A phenylalanine on a helix stood out at one edge of this site on CheW, a bacterial chemotaxis protein. Beside it lay strands rich in valine and isoleucine, bordered by charged residues and loops. The binder was a 74-residue miniprotein. Every structure and binding outcome here was computed by prediction, and none was measured.

Target sequence: MATQYVVFSLNDQCYGVEIFKIKEVFSYRKITPLPHVKGFVKGIINLRGVILPVFDLREKFGLPSADYTPFHVIIVVEIAGRVMGVIADEISDVVEIQADDFQNTGNLPPGISREYLAGVGRKDDMMTILLDVDRLLSQEELEMVDAT

Starting binder sequence: MLIIVLVFDDGDKEEYYEYDDGDIEVLKEVLAAMKPKIRPLNEDGNQWVFRFEYKKEDGKDYLIIYIYKEPPPQ

In silico complex, binder last:
């Protein structure tokens, strides 16, 4: 019925990921870059012997680039049965969204595809873009993650 | 019904907190505790990590959040 989302920010816009898809959260760590990897996949990190790809949603959503600082956050999520890291500016809130409270709007920011949109939440004139992480990556992008 | 369990380990002791009704306000309190810990490496070269584990046991759903320090991967 109700679904709880962890809200994080990118360039002053709020996004949500379902809390049960989150595996770990920690501050930004230097990412080992990989040659010949498309821009949204920034590279890899090593978590206790497991190599995880890390991607930056800014590049996927066509947002301005940013310099990462140790105050940025890495959110480890399960996407389509794969575990990978997402870089975010900060974690700002947790919200609960009822199934009948989702809004569908045609006024999405540029670069946001309805294909991976679970919904849009509004509270106090704040718009939160709720992501369906299982649809976030295209099949081509998933194959690239698998090859990493 | 969602049961939220916090397992906090600061390197010296482990503390356990259990909330039988996984109200959104409990999760907001967890987030409020999380944000100041998500920061550059501690003086001992470690960083705080928040690990989430979901399990179902005896017909109940559990969200277990482990909060601890570990060295960053190399």
């Amino acid at each position: 019925m109700a679904t709880q989302y962890v809200v994080f920010s990118l360039n002053d816009q709020c996004y949500g990921v379902e809390i049960f898809k989150i595996k770990e959260v920690f501050s930004y760590r230097k990412i080992t870059p990989l040659p010949h990897v498309k821009g949204f996949v920034k590279g890899i990190i090593n978590l206790r012997g497991v190599i995880l790809p890390v991607f930056d949603l800014r590049e996927k959503f066509g947002l301005p680039s940013a310099d990462y600082t140790p105050f940025h956050v890495i959110i480890v999520v399960e996407i389509a049965g794969r575990v990978m890291g997402v870089i975010a500016d900060e974690i700002s809130d947790v919200v609960e969204i009822q199934a009948d409270d989702f809004q569908n709007t045609g006024n999405l920011p540029p670069g946001i595809s309805r294909e991976y949109l679970a919904g849009v939440g509004r509270k106090d004139d704040m718009m939160t873009i709720l992501l369906d992480v299982d649809r976030l990556l295209s099949q081509e992008e998933l194959e690239m993650v698998d090859a990493t | 019904m969602l049961i939220i369990v916090l397992v906090f380990d600061d390197g010296d002791k482990e503390e356990y907190y259990e909330y039988d009704d996984g109200d959104i306000e409990v999760l907001k309190e967890v987030l409020a505790a999380m944000k100041p810990k998500i920061r550059p490496l501690n003086e001992d070269g470690n960083q705080w990590v928040f690990r989430f584990e979901y399990k179902k046991e005896d017909g109940k759903d559990y969200l277990i959040i482990y909060i601890y320090k570990e060295p960053p991967p190399q």

In the starting model, the binder's first helix lay along target residues I91 to E96 and reached across to V25 and S27. Its third strand paired with the target's backbone at K23 and V25, while its L2, Y54 and L63 gathered around that phenylalanine, F20. Each mutant carried changes to the binder and was compared with the current lead, initially this starting design.

## Mutant 1: F50Y and F52Y

Binder F50 and F52 made the backbone hydrogen bonds to target V25 and K23, and F52 also rested against I19, I22 and K23. Consider a tyrosine at both positions. The pair was predicted to hurt binding badly, and no reliable pose emerged. Tyrosine offers the same backbone, so the added hydroxyls probably fitted poorly in nonpolar surroundings.

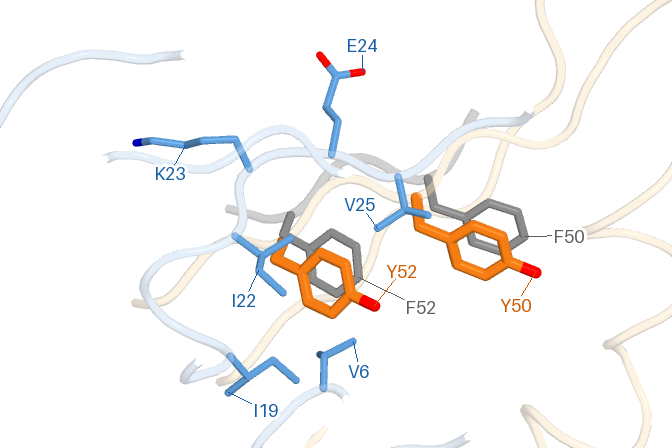
F50Y and F52Y near target I19, I22, K23 and V25, with old side chains gray, new ones orange and target residues blue. These views use one predicted model apiece and draw its polar contacts as dashes; the discussion ignores those that don't recur across predictions.

## Mutant 2: Y68R and P73K

Binder Y68 hydrogen-bonded to target R48, and P73 touched target R29 and N46. With both changed, the predicted grip loosened greatly. The complex could not be modelled with confidence, perhaps because two new positive charges faced the target's arginines.

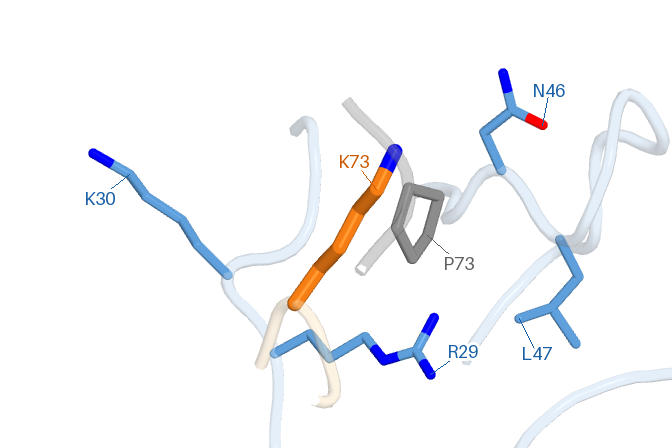
P73K laid onto the earlier pose, beside target R29, K30, N46 and L47.

## Mutant 3: K35F and F52Y

Binder K35 only grazed target I91 and S92, whereas F52 sat against I19, I22 and K23. The predicted verdict on this pair was a heavy loss, without a dependable pose. F52Y, shared with mutant 1, was the likelier cause, although it was never tested alone.

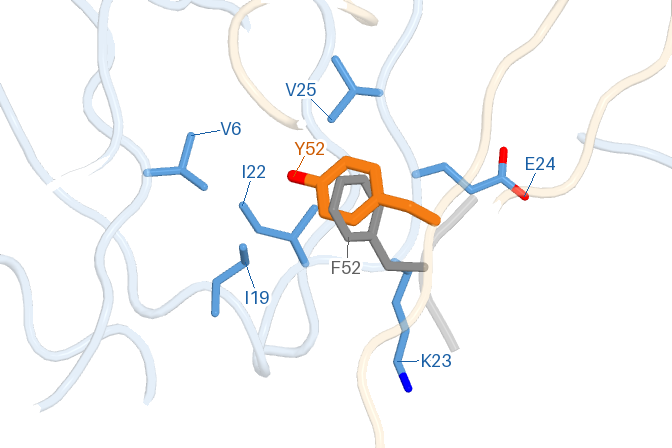
F52Y laid onto the earlier pose, among target I19, I22, K23 and V25.

## Mutant 4: Q47A and W48A

Binder Q47 hydrogen-bonded to target S27 and R29, and W48 brushed V25 and F26. In this binder, the two alanines reduced predicted binding. A47 held no lasting contact, while A48 remained marginal. Binder R39 also lost its backbone bond to target S27, and P40 its contact with P70, suggesting that this corner had loosened.

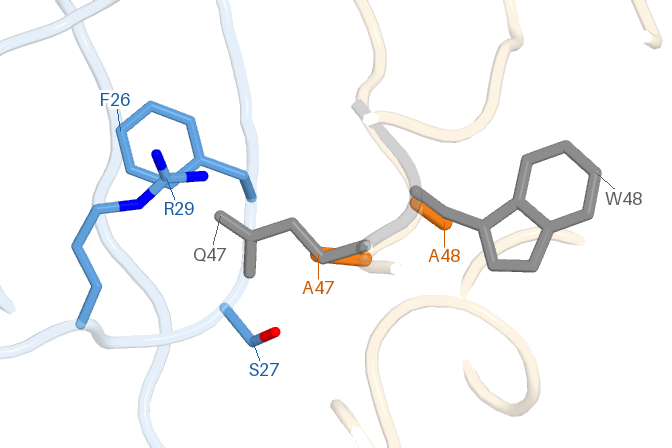
Q47A and W48A beside target F26, S27 and R29.

## Mutant 5: K35G and E70N

Binder K35 lay at the fringe of target I91 and S92, and E70 formed a salt bridge with target R48. Against the current lead, these changes were predicted to make a poorer binder. Neutral N70 gave up the bridge and only skimmed target R29. G35 made no lasting contact and may have weakened the helix, where binder K28 lost its bonds to target D93 and V94.

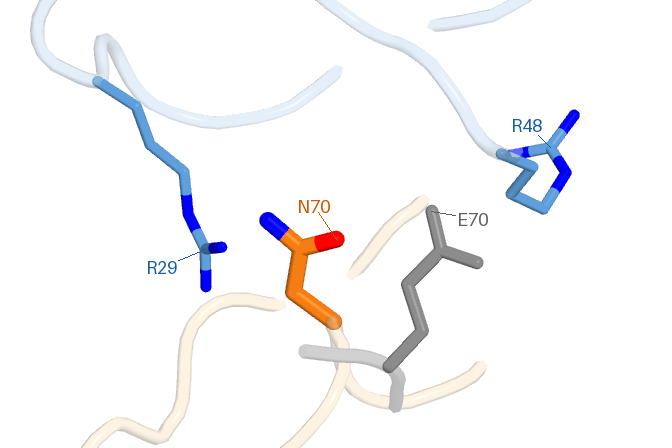
E70N near target R29 and R48.

## Mutant 6: I24K, R39K, P40I and F52R

Binder I24 covered target V94 to E96, R39 bonded through its backbone to S27, P40 met P70 and F71, and F52 lay on I19, I22 and K23. Together, the changes were expected to hurt binding severely. No credible pose remained. Charges replacing the hydrophobic I24 and F52 were plausible causes.

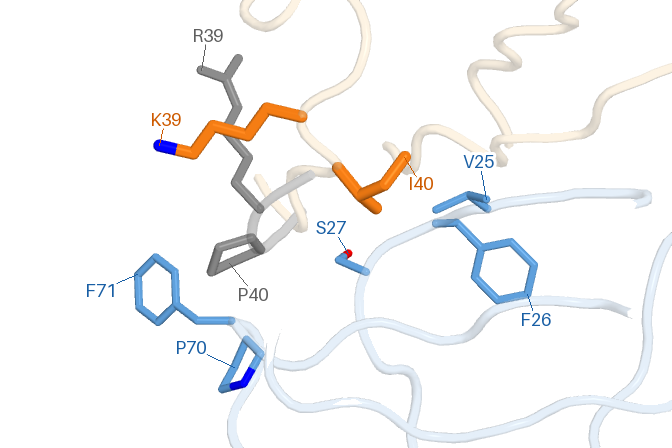
P40I and R39K laid onto the earlier pose, near target S27, P70 and F71.

## Mutant 7: E14V and Y54R

Binder E14 had no regular partner on the target, while Y54 leaned on target F20. The two changes tightened the predicted grip. R54 still lay against F20, V14 stayed out of contact, and binder I38 gained a contact with target F26. Arginine can stack its flat, charged end on an aromatic ring, which may have helped, though neither change was isolated. This mutant became the current lead.

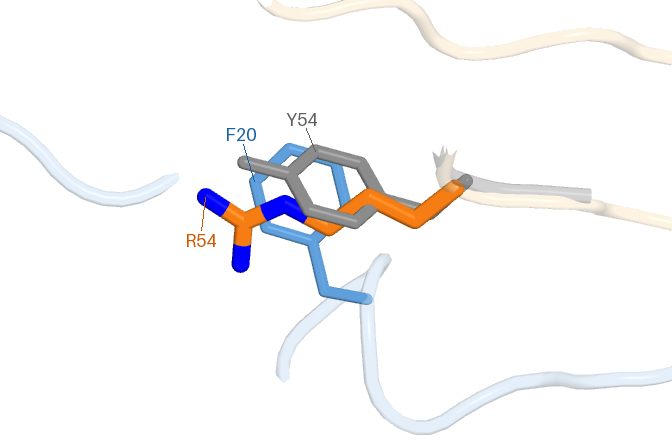
Y54R beside target F20.

## Mutant 8: L31A, I38R, F50I and Y68D

Binder L31 covered target I91 to V94, and I38 covered V25 to S27 and V73. F50 paired with target V25, and Y68 now only brushed R48. The computed verdict was a large loss, with no trustworthy pose. Shrinking one hydrophobic helix residue and charging another probably undermined the packing.

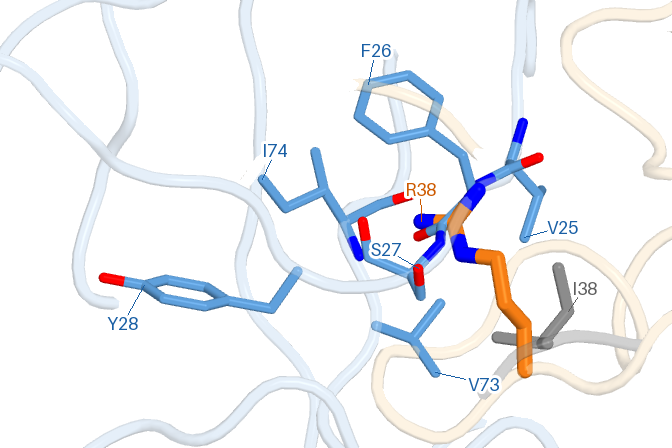
I38R laid onto the earlier pose, near target V25, F26, S27 and V73.

## Mutant 9: L31I and N42P

Binder L31 rested on target I91 to V94, while N42 sat in a loop without a lasting target contact. These changes boosted predicted binding. I31 kept the same partners and binder M34 reached target I91, although Q47 lost its hydrogen bonds to S27 and R29. Isoleucine may have fitted more snugly, or P42, itself out of contact, may have stiffened the loop. Both changes joined the current lead.

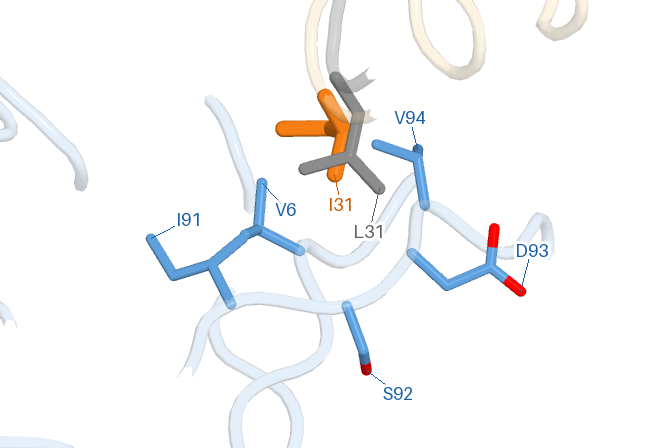
L31I against target I91, S92, D93 and V94.

## Mutant 10: P36K and W48A

Binder P36 had no persistent target contact, and W48 skimmed target V25 and F26. The changes were predicted to leave binding about as it was. K36 stayed clear and A48 remained peripheral, so the tryptophan seemed to offer little directly. The current lead stood.

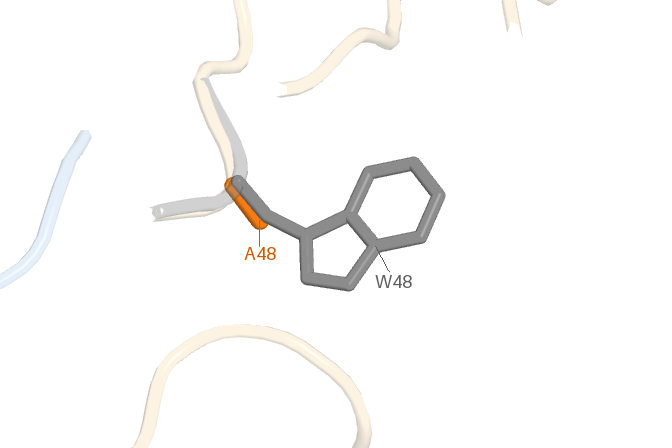
W48A, with no target residue near enough to be drawn.

## Mutant 11: I38L, Q47A, W48P and K56E

Binder I38 touched target V25 to S27 and V73, Q47 now rested on F26, W48 grazed V25 and F26, and K56 had no regular partner. This set was predicted to hurt binding. L38 kept most of the packing, but A47 and P48 made only faint contact, and binder M34 lost target I91. Proline, lacking a backbone NH, may have disturbed the binder's third strand.

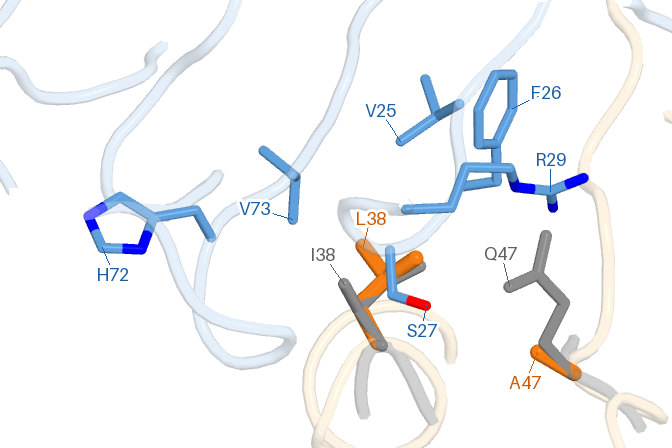
I38L and Q47A near target V25, F26, S27 and V73.

## Mutant 12: I24M, I38M, R39E and F50N

Binder I24 lay on target V94 to E96, I38 on V25 to S27 and V73, R39 on S27 and F71, and F50 alongside V25. Once they were changed, the modelled grip slackened sharply and the pose shifted. M24 kept its contacts and added target Q4, but M38 moved to F71, E39 lost touch, and N50 no longer bonded to V25. Asparagine favors strands poorly, which may have cost that pairing.

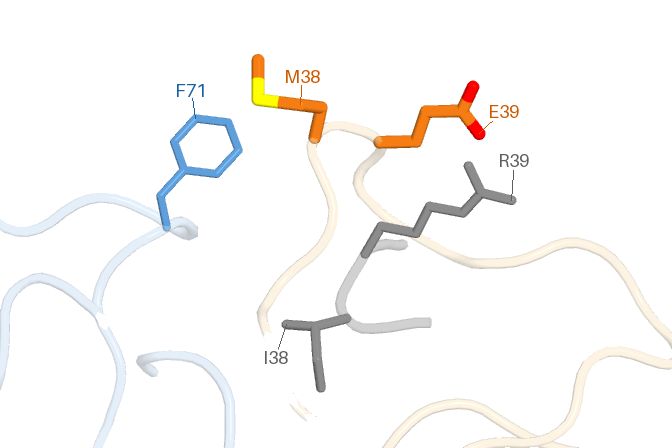
I38M and R39E near target F71, with the old binder laid onto the new pose.

## Mutant 13: A32K and W48A

Binder A32 made no sustained target contact, and W48 lay at the margin of target V25 and F26. The predicted verdict was a steep loss. K32 stayed out of contact and A48 remained marginal, while binder K35 replaced M34 against target I91. These small differences did not explain so large a drop.

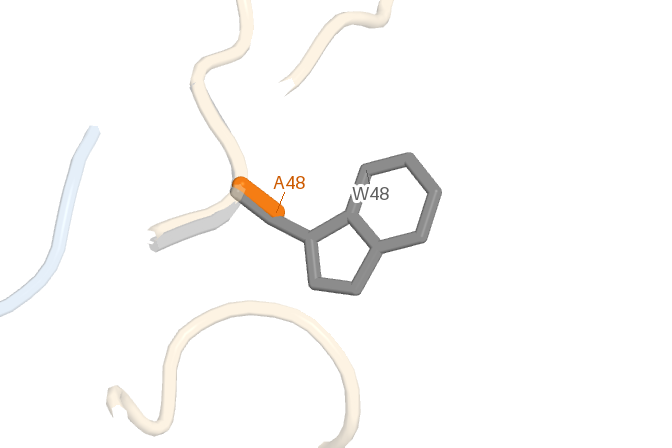
W48A, shown with no target residue within drawing distance.

## Mutant 14: E15K and I38L

Binder E15 had no lasting target partner, whereas I38 sat on target V25 to S27 and V73. These changes did not appreciably alter predicted binding. K15 remained out of contact. L38 covered V25, F26 and V73 and made a backbone hydrogen bond to S27, so leucine appeared to be a fair substitute. The current lead was retained.

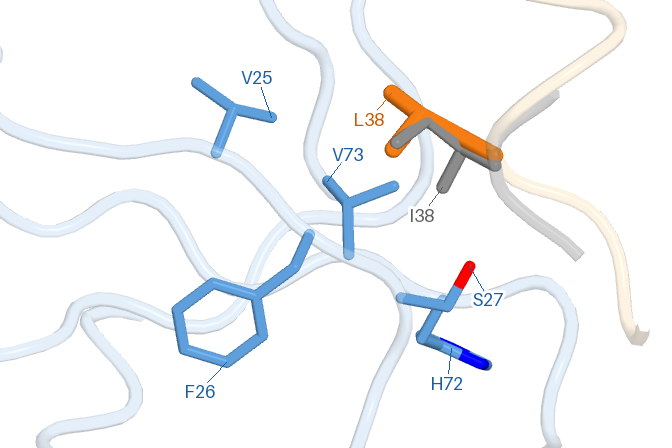
I38L among target V25, F26, S27 and V73.

## Mutant 15: K13D and W48A

Binder K13 lay in a loop with no regular target contact, and W48 brushed target V25 and F26. Against the current lead, the mutant was predicted to be a weaker binder. Both positions kept their contact patterns, leaving the decline unexplained. W48A had yet to appear in an improved mutant, so the tryptophan may have supported the binder's own fold.

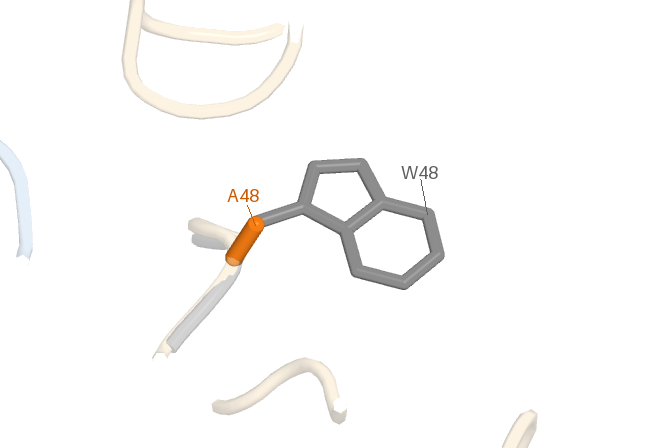
W48A, with no target residue close enough to appear.

## Mutant 16: I31T, K35R, R54Y and Y68F

Binder I31 covered target I91 to V94, K35 grazed E90 to S92, R54 lay on F20, and Y68 skimmed E24 and R48. The four changes were expected to hurt binding. T31 and R35 hydrogen-bonded to the target's backbone at V94 and S92, Y54 stayed on F20, and F68 lost touch. However, the packing at position 31 disappeared, as did that of binder I24. The new polar bonds apparently could not replace hydrophobic coverage.

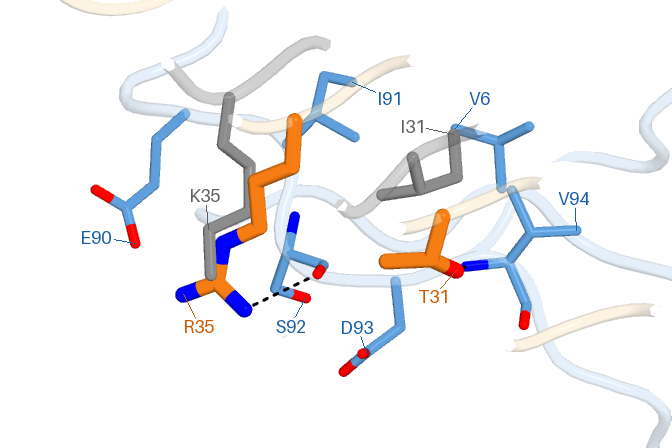
I31T and K35R along target E90 to V94.

## Mutant 17: A32K, I38L, P40E and P72V

Binder A32 had no steady partner, I38 covered target V25 to S27 and V73, P40 met P70 and F71, and P72 brushed R29. With these changes, the predicted grip grew tighter. L38 again bonded to S27, while K32, E40 and V72 made no lasting contact. Binder L41 took over target P70 and F71, and K35 settled on S92. Removing P40 may have let the loop present its leucine, but no change could be credited alone. All four entered the current lead, including A32K, earlier part of a large predicted loss.

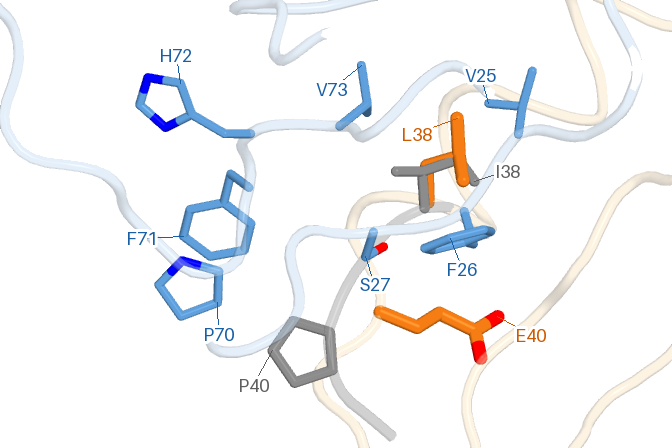
I38L and P40E near target V25, S27, P70, F71 and V73.

## Mutant 18: K28H, L41S, R51Y and E70D

Binder K28 formed a salt bridge with target D93 and bonded to the V94 backbone, and L41 lay on P70 and F71. Binder R51 bridged to target E24, and E70 to R29 and R48. The computed verdict was a loss. H28 kept a hydrogen bond to D93 and Y51 still touched E24, but neither formed a salt bridge. The shorter D70 bridged only to R48, and S41 let go. Weaker charge pairing and lost loop packing probably added up.

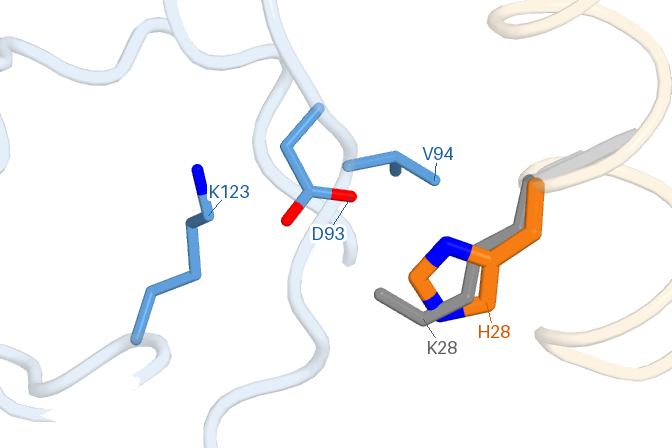
K28H near target D93, V94 and K123.

## Mutant 19: M34I, F52T, R54K and E70N

Binder M34 touched target V25 and I91, F52 covered I19, I22 and K23, R54 lay on F20, and E70 bridged to R29 and R48. The changes reduced predicted binding. T52 kept the backbone bond to K23 and added one to I22, but lost the ring's packing. K54 stayed on F20 and bonded to its backbone, whereas I34 and N70 made only glancing contacts. Lost hydrophobic bulk and salt bridges likely outweighed the new bonds.

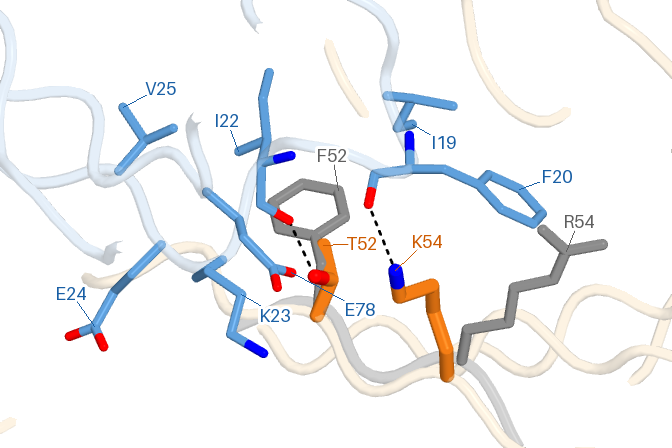
F52T and R54K near target I19, F20, I22 and K23.

## What the predictions favored

Mutant 17 was the best design overall, combining E14V, L31I, A32K, I38L, P40E, N42P, Y54R and P72V. It was predicted to bind far better than the start, with a confidently modelled interface.

Final binder sequence: MLIIVLVFDDGDKVEYYEYDDGDIEVLKEVIKAMKPKLRELPEDGNQWVFRFERKKEDGKDYLIIYIYKEPVPQ

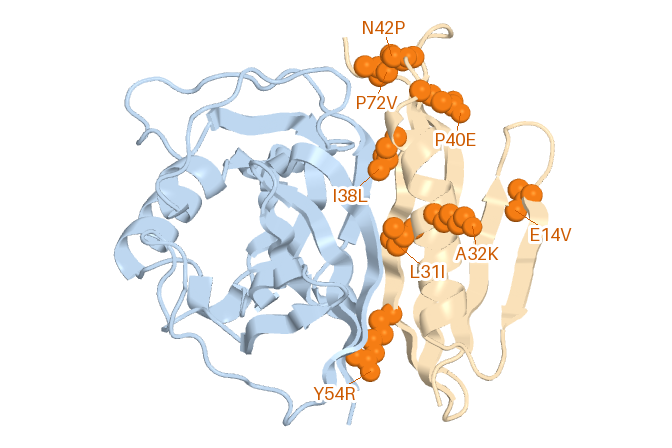
The whole final complex, with the target pale blue, the binder pale orange and side chains that differ from the start as orange spheres.

Because changes always came in groups, each preference was an inference. The predictions favored a hydrophobic helix face, with binder I24, L27, I31, M34 and leucine or isoleucine at 38 covering target I19, V25, F26, V73, I91 and V94. They also favored a strand paired with target K23 and V25 through phenylalanines at binder positions 50 and 52. At the edges, binder R54 suited target F20, and L41 suited P70 and F71.

Around this core, the models preferred long, complementary charged side chains: binder K28 for target D93, R51 for E24, and E70 for R29 and R48. They argued against replacing either phenylalanine, even with tyrosine, against small or charged residues at binder positions 24, 31 and 38, and against positive charges at 68 and 73. Above all, they disfavored giving up hydrophobic packing in exchange for extra hydrogen bonds.